# Designing an antibody Fv against a DUF7662 protein

The target is a DUF7662 domain-containing protein from Bacillaceae: MPKISVYLPLSHYLEQQVSAGKSLVKLSFNEIENLIKGELPPTARNNRNWWANSYNEKSRQCSAWLDYNWIKEDVKLKEEYVVFRYKT

The starting Fv, numbered sequentially along each chain: VH: QVQLVQSGAEMKKPGSSVKVSCKASGGDFSTKAIDWVRQAPGQGLEWMGGILPIDDTTKYAEKFQGRLTITADRATNTAYMELSSLRFEDTAIYYCARTKRSYDFSYVFRYWGQGTLVTVSS VL: DIVMTQSPLSLPVTPGEPASISCRSNQSLLDDDGFNALNWYLQRPGQSPQVLIYFLSFRAPGVPDRFSGSGSGTDFTLKISRVEAEDVGVYYCMQSLQEPVTFGPGTKVDIK

Predicted starting complex, target first:
Amino acid sequence: MPKISVYLPLSHYLEQQVSAGKSLVKLSFNEIENLIKGELPPTARNNRNWWANSYNEKSRQCSAWLDYNWIKEDVKLKEEYVVFRYKT
Amino acid sequence: QVQLVQSGAEMKKPGSSVKVSCKASGGDFSTKAIDWVRQAPGQGLEWMGGILPIDDTTKYAEKFQGRLTITADRATNTAYMELSSLRFEDTAIYYCARTKRSYDFSYVFRYWGQGTLVTVSS
Amino acid sequence: DIVMTQSPLSLPVTPGEPASISCRSNQSLLDDDGFNALNWYLQRPGQSPQVLIYFLSFRAPGVPDRFSGSGSGTDFTLKISRVEAEDVGVYYCMQSLQEPVTFGPGTKVDIK
């Protein structure tokens, strides 16, 4: 049975921003949790490497932005936000 | 950007086989599943199966088990379907299709080939 | 296999008027995470299918907001608030909850 990625709503949001002409998006962790209607895992809140722009077999959450031509430009764990930039 | 280009139309006799190709360009071929969907004349759409090229994991609709083979060639970024023991009912347009995301089995097909007409007649 | 039905099968429309297409499944399409695995495709005359709406209500890129999807469980609706000439074609719902993924029979939308 196929399982949908819980981060699908984040991917959808980022695609809408491109359609609206935005190439830089700042999202708080709470805003992301509202989009996905769930909690970010503790590693997302406490470890910068969770947000890395790197595919590997153990960590594929970055497909939610990389496959849509966005990159994580910055993450601020203390301030609880992430910045995405659209790749040209 | 992402394009899927399929091989040309085929005229086949009952009992024979057909092999249809789907060449992908743009984006990463290996981590994105390619699925096959057919449409008989004047009819709706029917999912047949798919492949994830990086590890050759395949899925087949039970209806086609035993006569459908889906393969991928990562050297040429091309997926294939081969349907054997053709019947008149297999006359259809055959489409390849792909999702947007790597390792995505959601069946949300963002990209479609142009279709390949396979006509089975005696 | 999950059986999908649609009504009407043929829908003549006048540009500027609303249109509504119903889709039904014989099993709930609600998954364990609360997503409805119901998608809508449009096939314009002579073209390959294209996804319009995925997982109930997400519009694919480039799909105008006059298209909306709603419903839950086994009953789903695609609405076009104001039909335009380019909206002509066959609309298919499709369940993606379990394999084999299955399409509805299609609703042909034509200009009167």

All structures and binding outcomes here are computed predictions, not laboratory measurements.

## 1. Light-chain F55Y

Predicted engagement of the target by the F55Y variant intensifies sharply. Both rings at this CDR-L2 position rest against target I4 and L8, so local contacts don't explain the gain. Elsewhere, heavy-chain K32 and R101 form salt bridges with target D67, and light-chain F35 reaches target V6, suggesting that the added hydroxyl subtly reseats the Fv. This mutant becomes the running best.

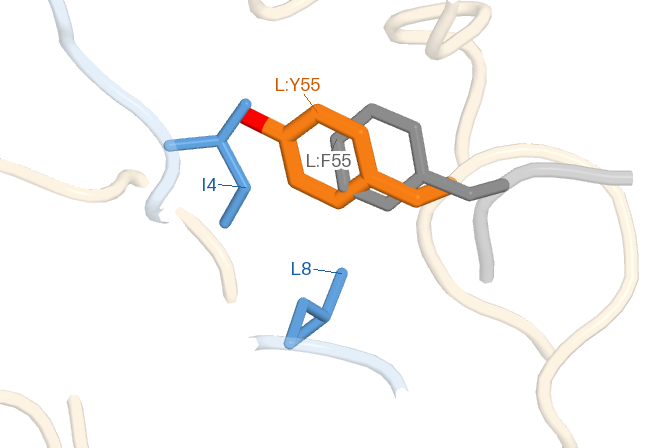
Light-chain F55Y beside target I4 and L8, with the old side chain gray, the new one orange and target residues blue. These views use one predicted model apiece and draw its polar contacts as dashes; a bond that most other predictions lack is treated as absent in the text.

## 2. Heavy-chain Y103F

Basically, Y103F leaves predicted binding where it was. This CDR-H3 residue loses a backbone hydrogen bond to target R60, but its ring still lies against target Y55 and R60. The hydroxyl appears dispensable. The running best keeps tyrosine.

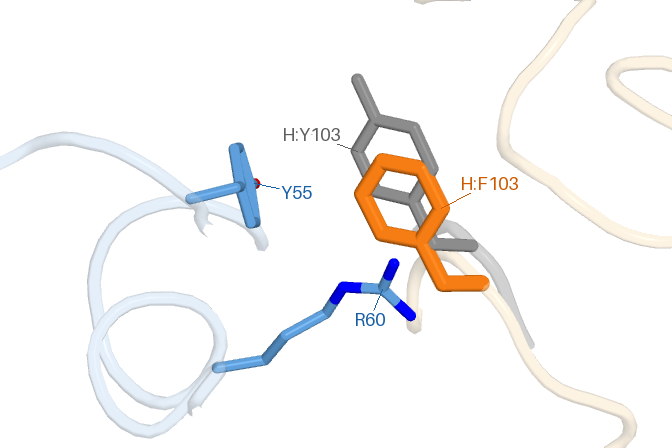
Heavy-chain Y103F with target Y55 and R60.

## 3. Heavy-chain R101S and R110H, light-chain D33E and Y55F

In our computational screen, this combination is predicted to weaken binding. In CDR-H3, R101S gives up a salt bridge to target D67 and a hydrogen bond to target S63, while R110H forfeits a salt bridge to target E15. New bridges, from light-chain E33 to target K3 and heavy-chain K100 to target E15, apparently fail to compensate. With light-chain Y55 also reverted, no single substitution can be blamed, and none is kept.

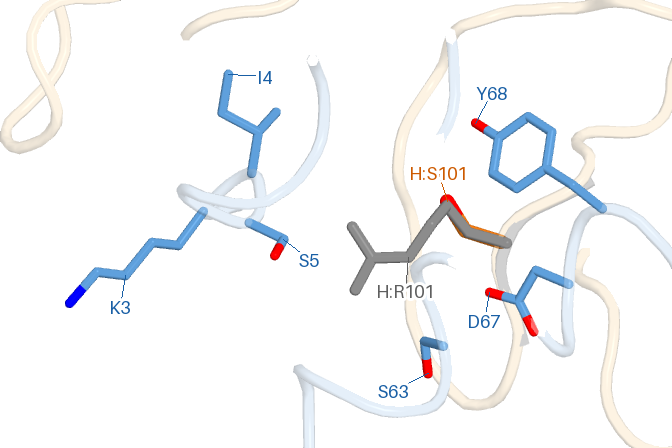
Heavy-chain R101S with target K3, I4, S5, S63, D67 and Y68.

## 4. Heavy-chain K100V and R110L, light-chain D31L and Y55F

Our model suggests that these substitutions severely hinder recognition of the target. It cannot place the mutant reliably, so only the old contacts offer clues. Heavy-chain K100 leaned on target Y68, and R110 paired with target E15. Removing both positive charges plausibly hurts, though the light-chain changes may contribute. The set is discarded.

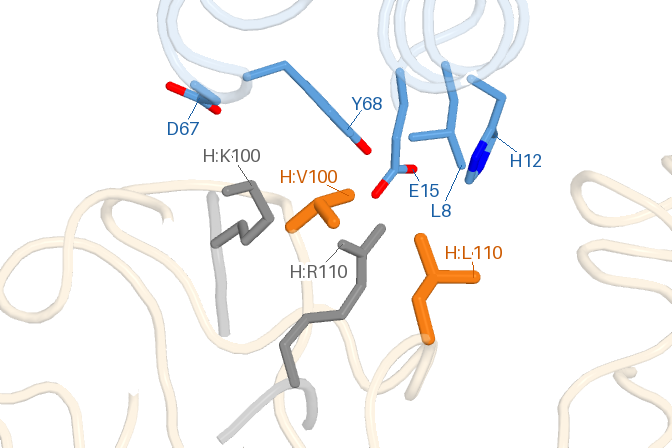
Heavy-chain K100V and R110L with target L8, H12, E15, D67 and Y68.

## 5. Heavy-chain F105G, light-chain F35I, R59N and P61V

Against the target, this variant is predicted to perform far worse than the running best, and no dependable complex emerges. Light-chain F35, in CDR-L1, covered target I4, V6, L8 and P9, a hydrophobic patch that isoleucine may be too small to span. Light-chain P61 also touched target E15, while the other two positions only grazed the target. The cause remains unresolved, and nothing carries forward.

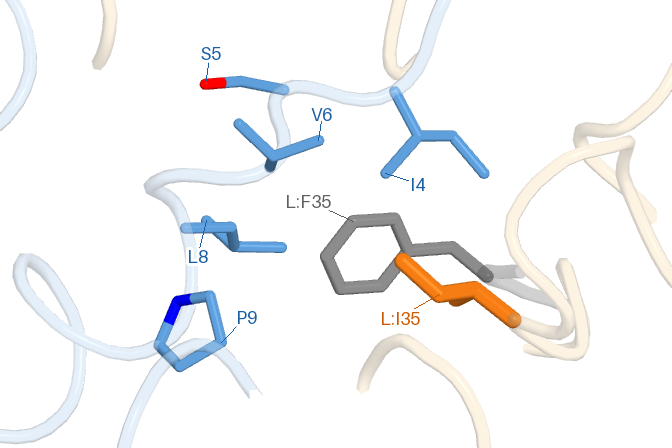
Light-chain F35I with target I4, S5, V6, L8 and P9.

## 6. Heavy-chain F105W

Modelled engagement of the target by the F105W variant wanes. Either ring only brushes target P2. Heavy-chain K32 and R101 lose their salt bridges to target D67, with R101 turning toward target S5 and A64. The extra bulk may disturb CDR-H3 without adding useful contact, so phenylalanine stays.

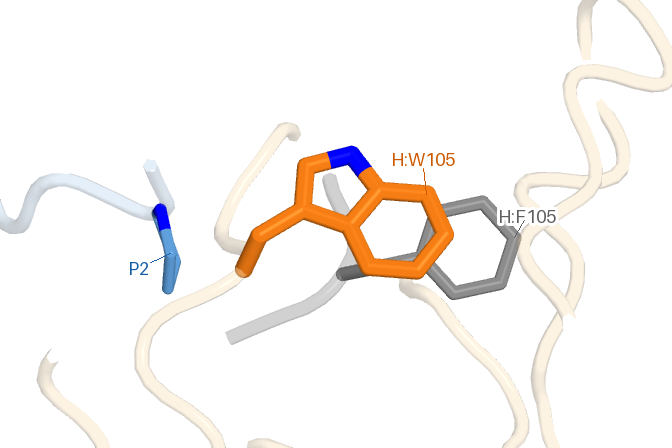
Heavy-chain F105W near target P2.

## 7. Heavy-chain D104L

Basically, D104L pushes predicted binding neither up nor down. The CDR-H3 aspartate has no persistent partner, and leucine merely skims target P2 and K3, while light-chain E99 slips off P2. The position seems peripheral, and the running best is unchanged.

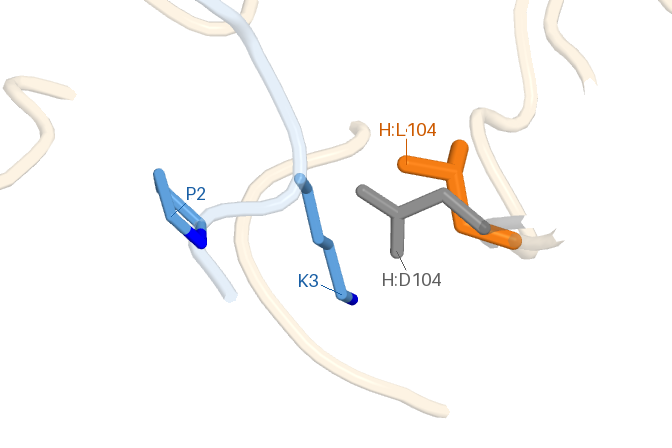
Heavy-chain D104L near target P2 and K3.

## 8. Heavy-chain R101S and R110L, light-chain L97H and Q98N

In our computational screen, this set is predicted to weaken binding greatly, leaving the complex too uncertain to read. As in mutant 3, the arginines that paired with target D67 and E15 are gone, a likely cost. The CDR-L3 substitutions, beside target M1 and P2, could also matter. All are dropped.

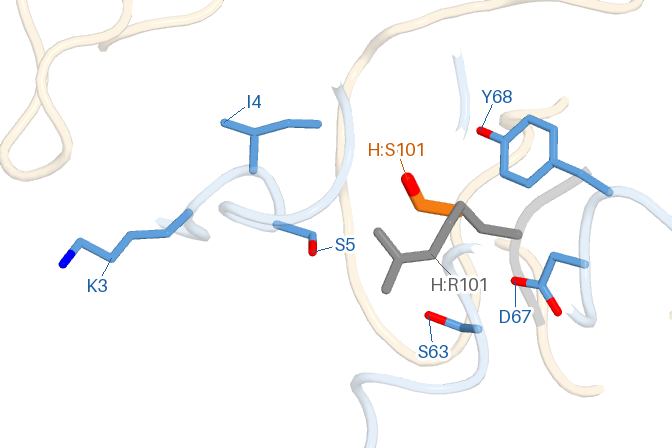
Heavy-chain R101S with target K3, I4, S5, S63, D67 and Y68.

## 9. Heavy-chain Y107H

Our model suggests that Y107H hinders recognition of the target. This CDR-H3 tyrosine sits against target P2, a favorable pairing of aromatic ring and proline that the smaller, more polar histidine does not sustain. Contacts with target V6, Y55 and D67 also thin out, despite a new one at target M1. Tyrosine remains.

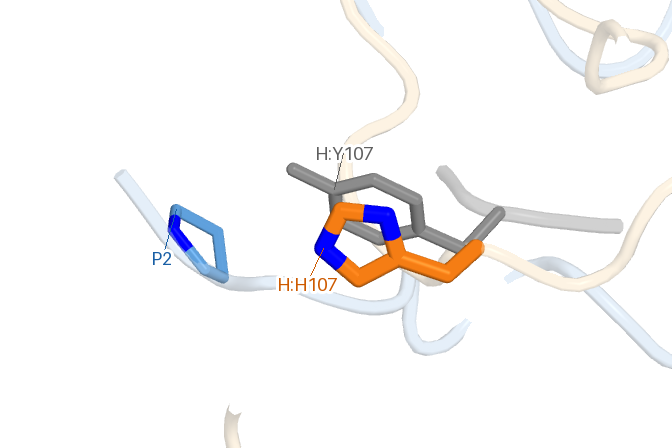
Heavy-chain Y107H near target P2.

## 10. Light-chain D33I

Against the target, the D33I variant is predicted to outperform the running best. Aspartate at this CDR-L1 position touches only target V6, whereas isoleucine lies along target I4, S5 and V6. A branched hydrocarbon probably suits this largely nonpolar loop better than a charge does. Although heavy-chain R101 loses its salt bridge to target D67, this is the new running best.

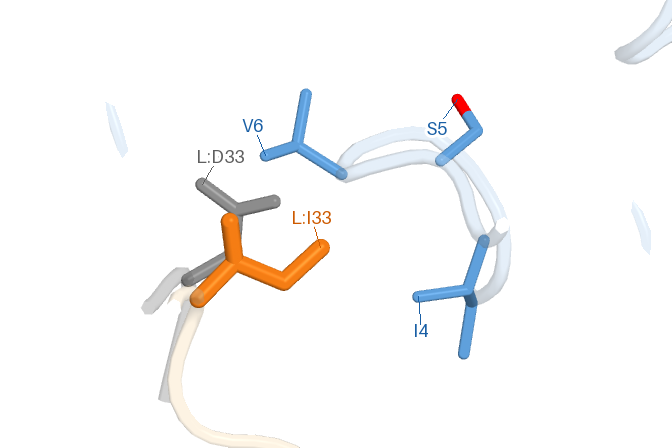
Light-chain D33I with target I4, S5 and V6.

## 11. Heavy-chain S102T and D104E, light-chain D31S and L97Y

Predicted engagement of the target by this variant intensifies. In CDR-H3, T102 retains serine's hydrogen bonds to target D67 and adds bonds to target Y55 and R60, perhaps because its methyl group steadies the hydroxyl. Light-chain Y97 meets target M1, where leucine had no lasting contact. Heavy-chain E104 and light-chain S31 stay marginal, and heavy-chain R101 takes over the bridge to target D67 from K32. Credit cannot be divided, and all four substitutions join the running best.

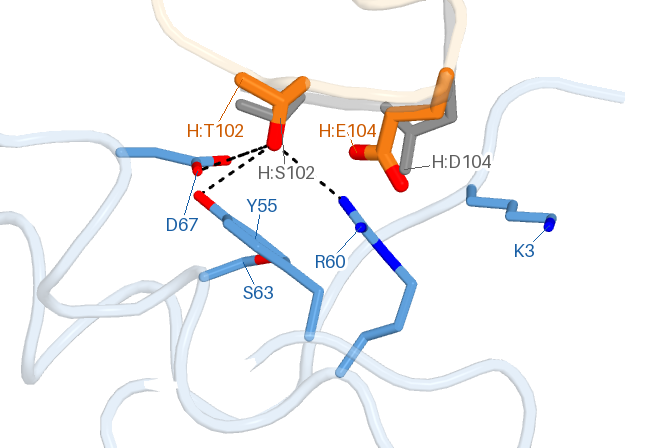
Heavy-chain S102T and D104E with target K3, Y55, R60, S63 and D67.

## 12. Heavy-chain R101P

Basically, R101P pushes predicted binding downward. Arginine bridges to target D67 and lies against target Y68, both of which proline hardly reaches. Its long, charged side chain seems worth having despite the like charge of target R60 nearby, though proline may also strain the loop. Arginine stays.

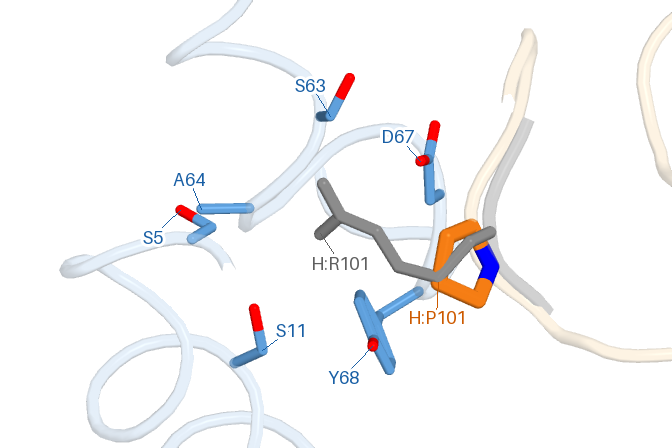
Heavy-chain R101P with target S5, S11, S63, A64, D67 and Y68.

## 13. Heavy-chain R101S and T102S, light-chain Y55F and E99S

In our computational screen, these changes are predicted to weaken binding. Heavy-chain S101 loses the salt bridge to target D67, S102 loses the hydrogen bonds to target Y55 and R60, and light-chain S99 leaves target P2. Light-chain F55 still meets target I4 and L8. Several losses may add up, and the running best stands.

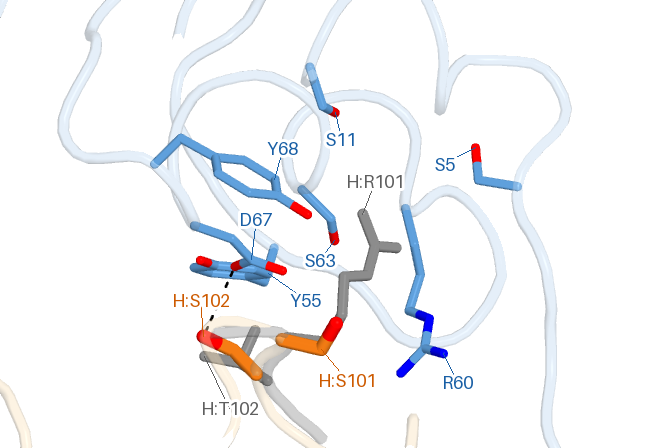
Heavy-chain T102S and R101S with target S5, S11, Y55, R60, S63, D67 and Y68.

## 14. Heavy-chain T102L, light-chain Y54W, F58L and R59Y

Our model suggests that this combination strongly hinders recognition of the target. Lacking a hydroxyl, heavy-chain L102 keeps only the backbone hydrogen bonds to target R60 and D67. On the light chain, framework W54 sits more loosely on target L8 than tyrosine did, and CDR-L2 L58 misses target P9. Backbone hydrogen bonds from light-chain Y59 to target H12 and Q16 apparently cannot offset these losses. None of the substitutions is kept.

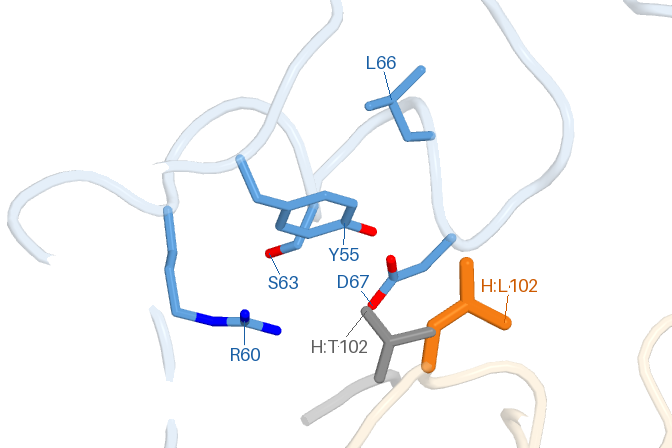
Heavy-chain T102L with target Y55, R60, S63, L66 and D67.

## 15. Heavy-chain Y107W

Against the target, the Y107W variant is predicted to fall short of the running best. Tryptophan preserves the contact with target P2, but light-chain E99 and Y54 lose theirs with target P2 and L8, respectively. Since histidine also does worse, tyrosine's particular size and shape probably matter. It is retained.

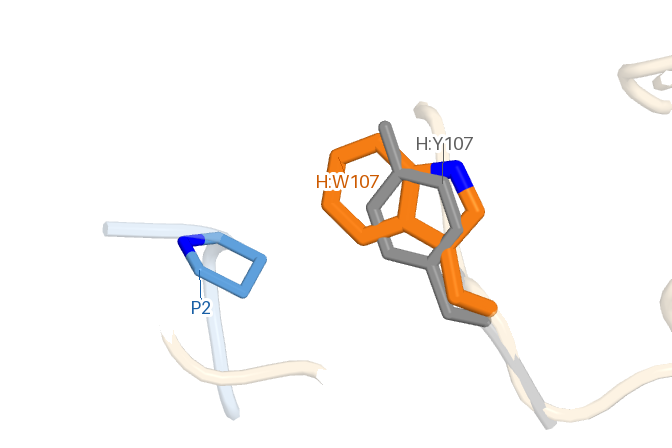
Heavy-chain Y107W near target P2.

## What this target wants from a binder

The best design is mutant 11, predicted to bind far better than the start. It carries heavy-chain S102T and D104E, plus light-chain D31S, D33I, F55Y and L97Y.

Its sequence is: VH: QVQLVQSGAEMKKPGSSVKVSCKASGGDFSTKAIDWVRQAPGQGLEWMGGILPIDDTTKYAEKFQGRLTITADRATNTAYMELSSLRFEDTAIYYCARTKRTYEFSYVFRYWGQGTLVTVSS VL: DIVMTQSPLSLPVTPGEPASISCRSNQSLLSDIGFNALNWYLQRPGQSPQVLIYYLSFRAPGVPDRFSGSGSGTDFTLKISRVEAEDVGVYYCMQSYQEPVTFGPGTKVDIK

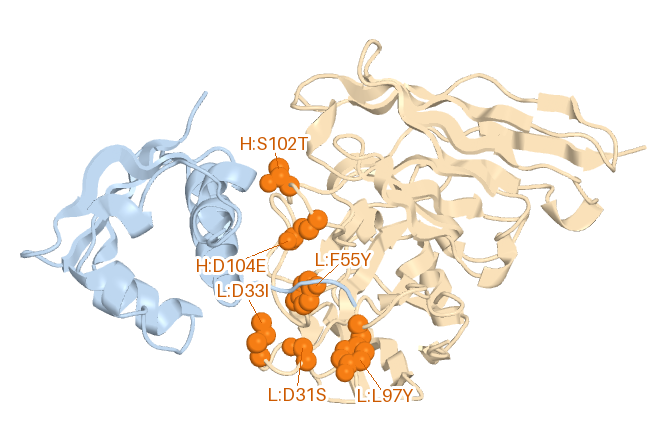
The final complex, with the target pale blue, the binder pale orange and side chains that differ from the start as orange spheres.

The predictions favor hydrophobic cover for the target's N-terminal loop and adjoining helix. Light-chain I33, F35, Y54, Y55 and F58 together cover target I4, V6, L8, P9 and H12. Tyrosine at 55 and isoleucine at 33 are the gains shown by single substitutions. Heavy-chain Y107 supplies a ring for target P2, and light-chain Y97 one for target M1.

Elsewhere, they favor polar partners from CDR-H3: long, positive side chains at 100, 101 and 110 for target E15, D67 and Y68, and a small hydroxyl-bearing residue at 102 for target Y55, R60 and D67. Either tyrosine or phenylalanine serves at 103, and 104 appears tolerant.

They argue against proline at heavy-chain 101, tryptophan at 105 or 107, and histidine at 107. Stripping CDR-H3's positive charges or shrinking light-chain F35 and F58 also looks risky, though that evidence comes mostly from combined substitutions.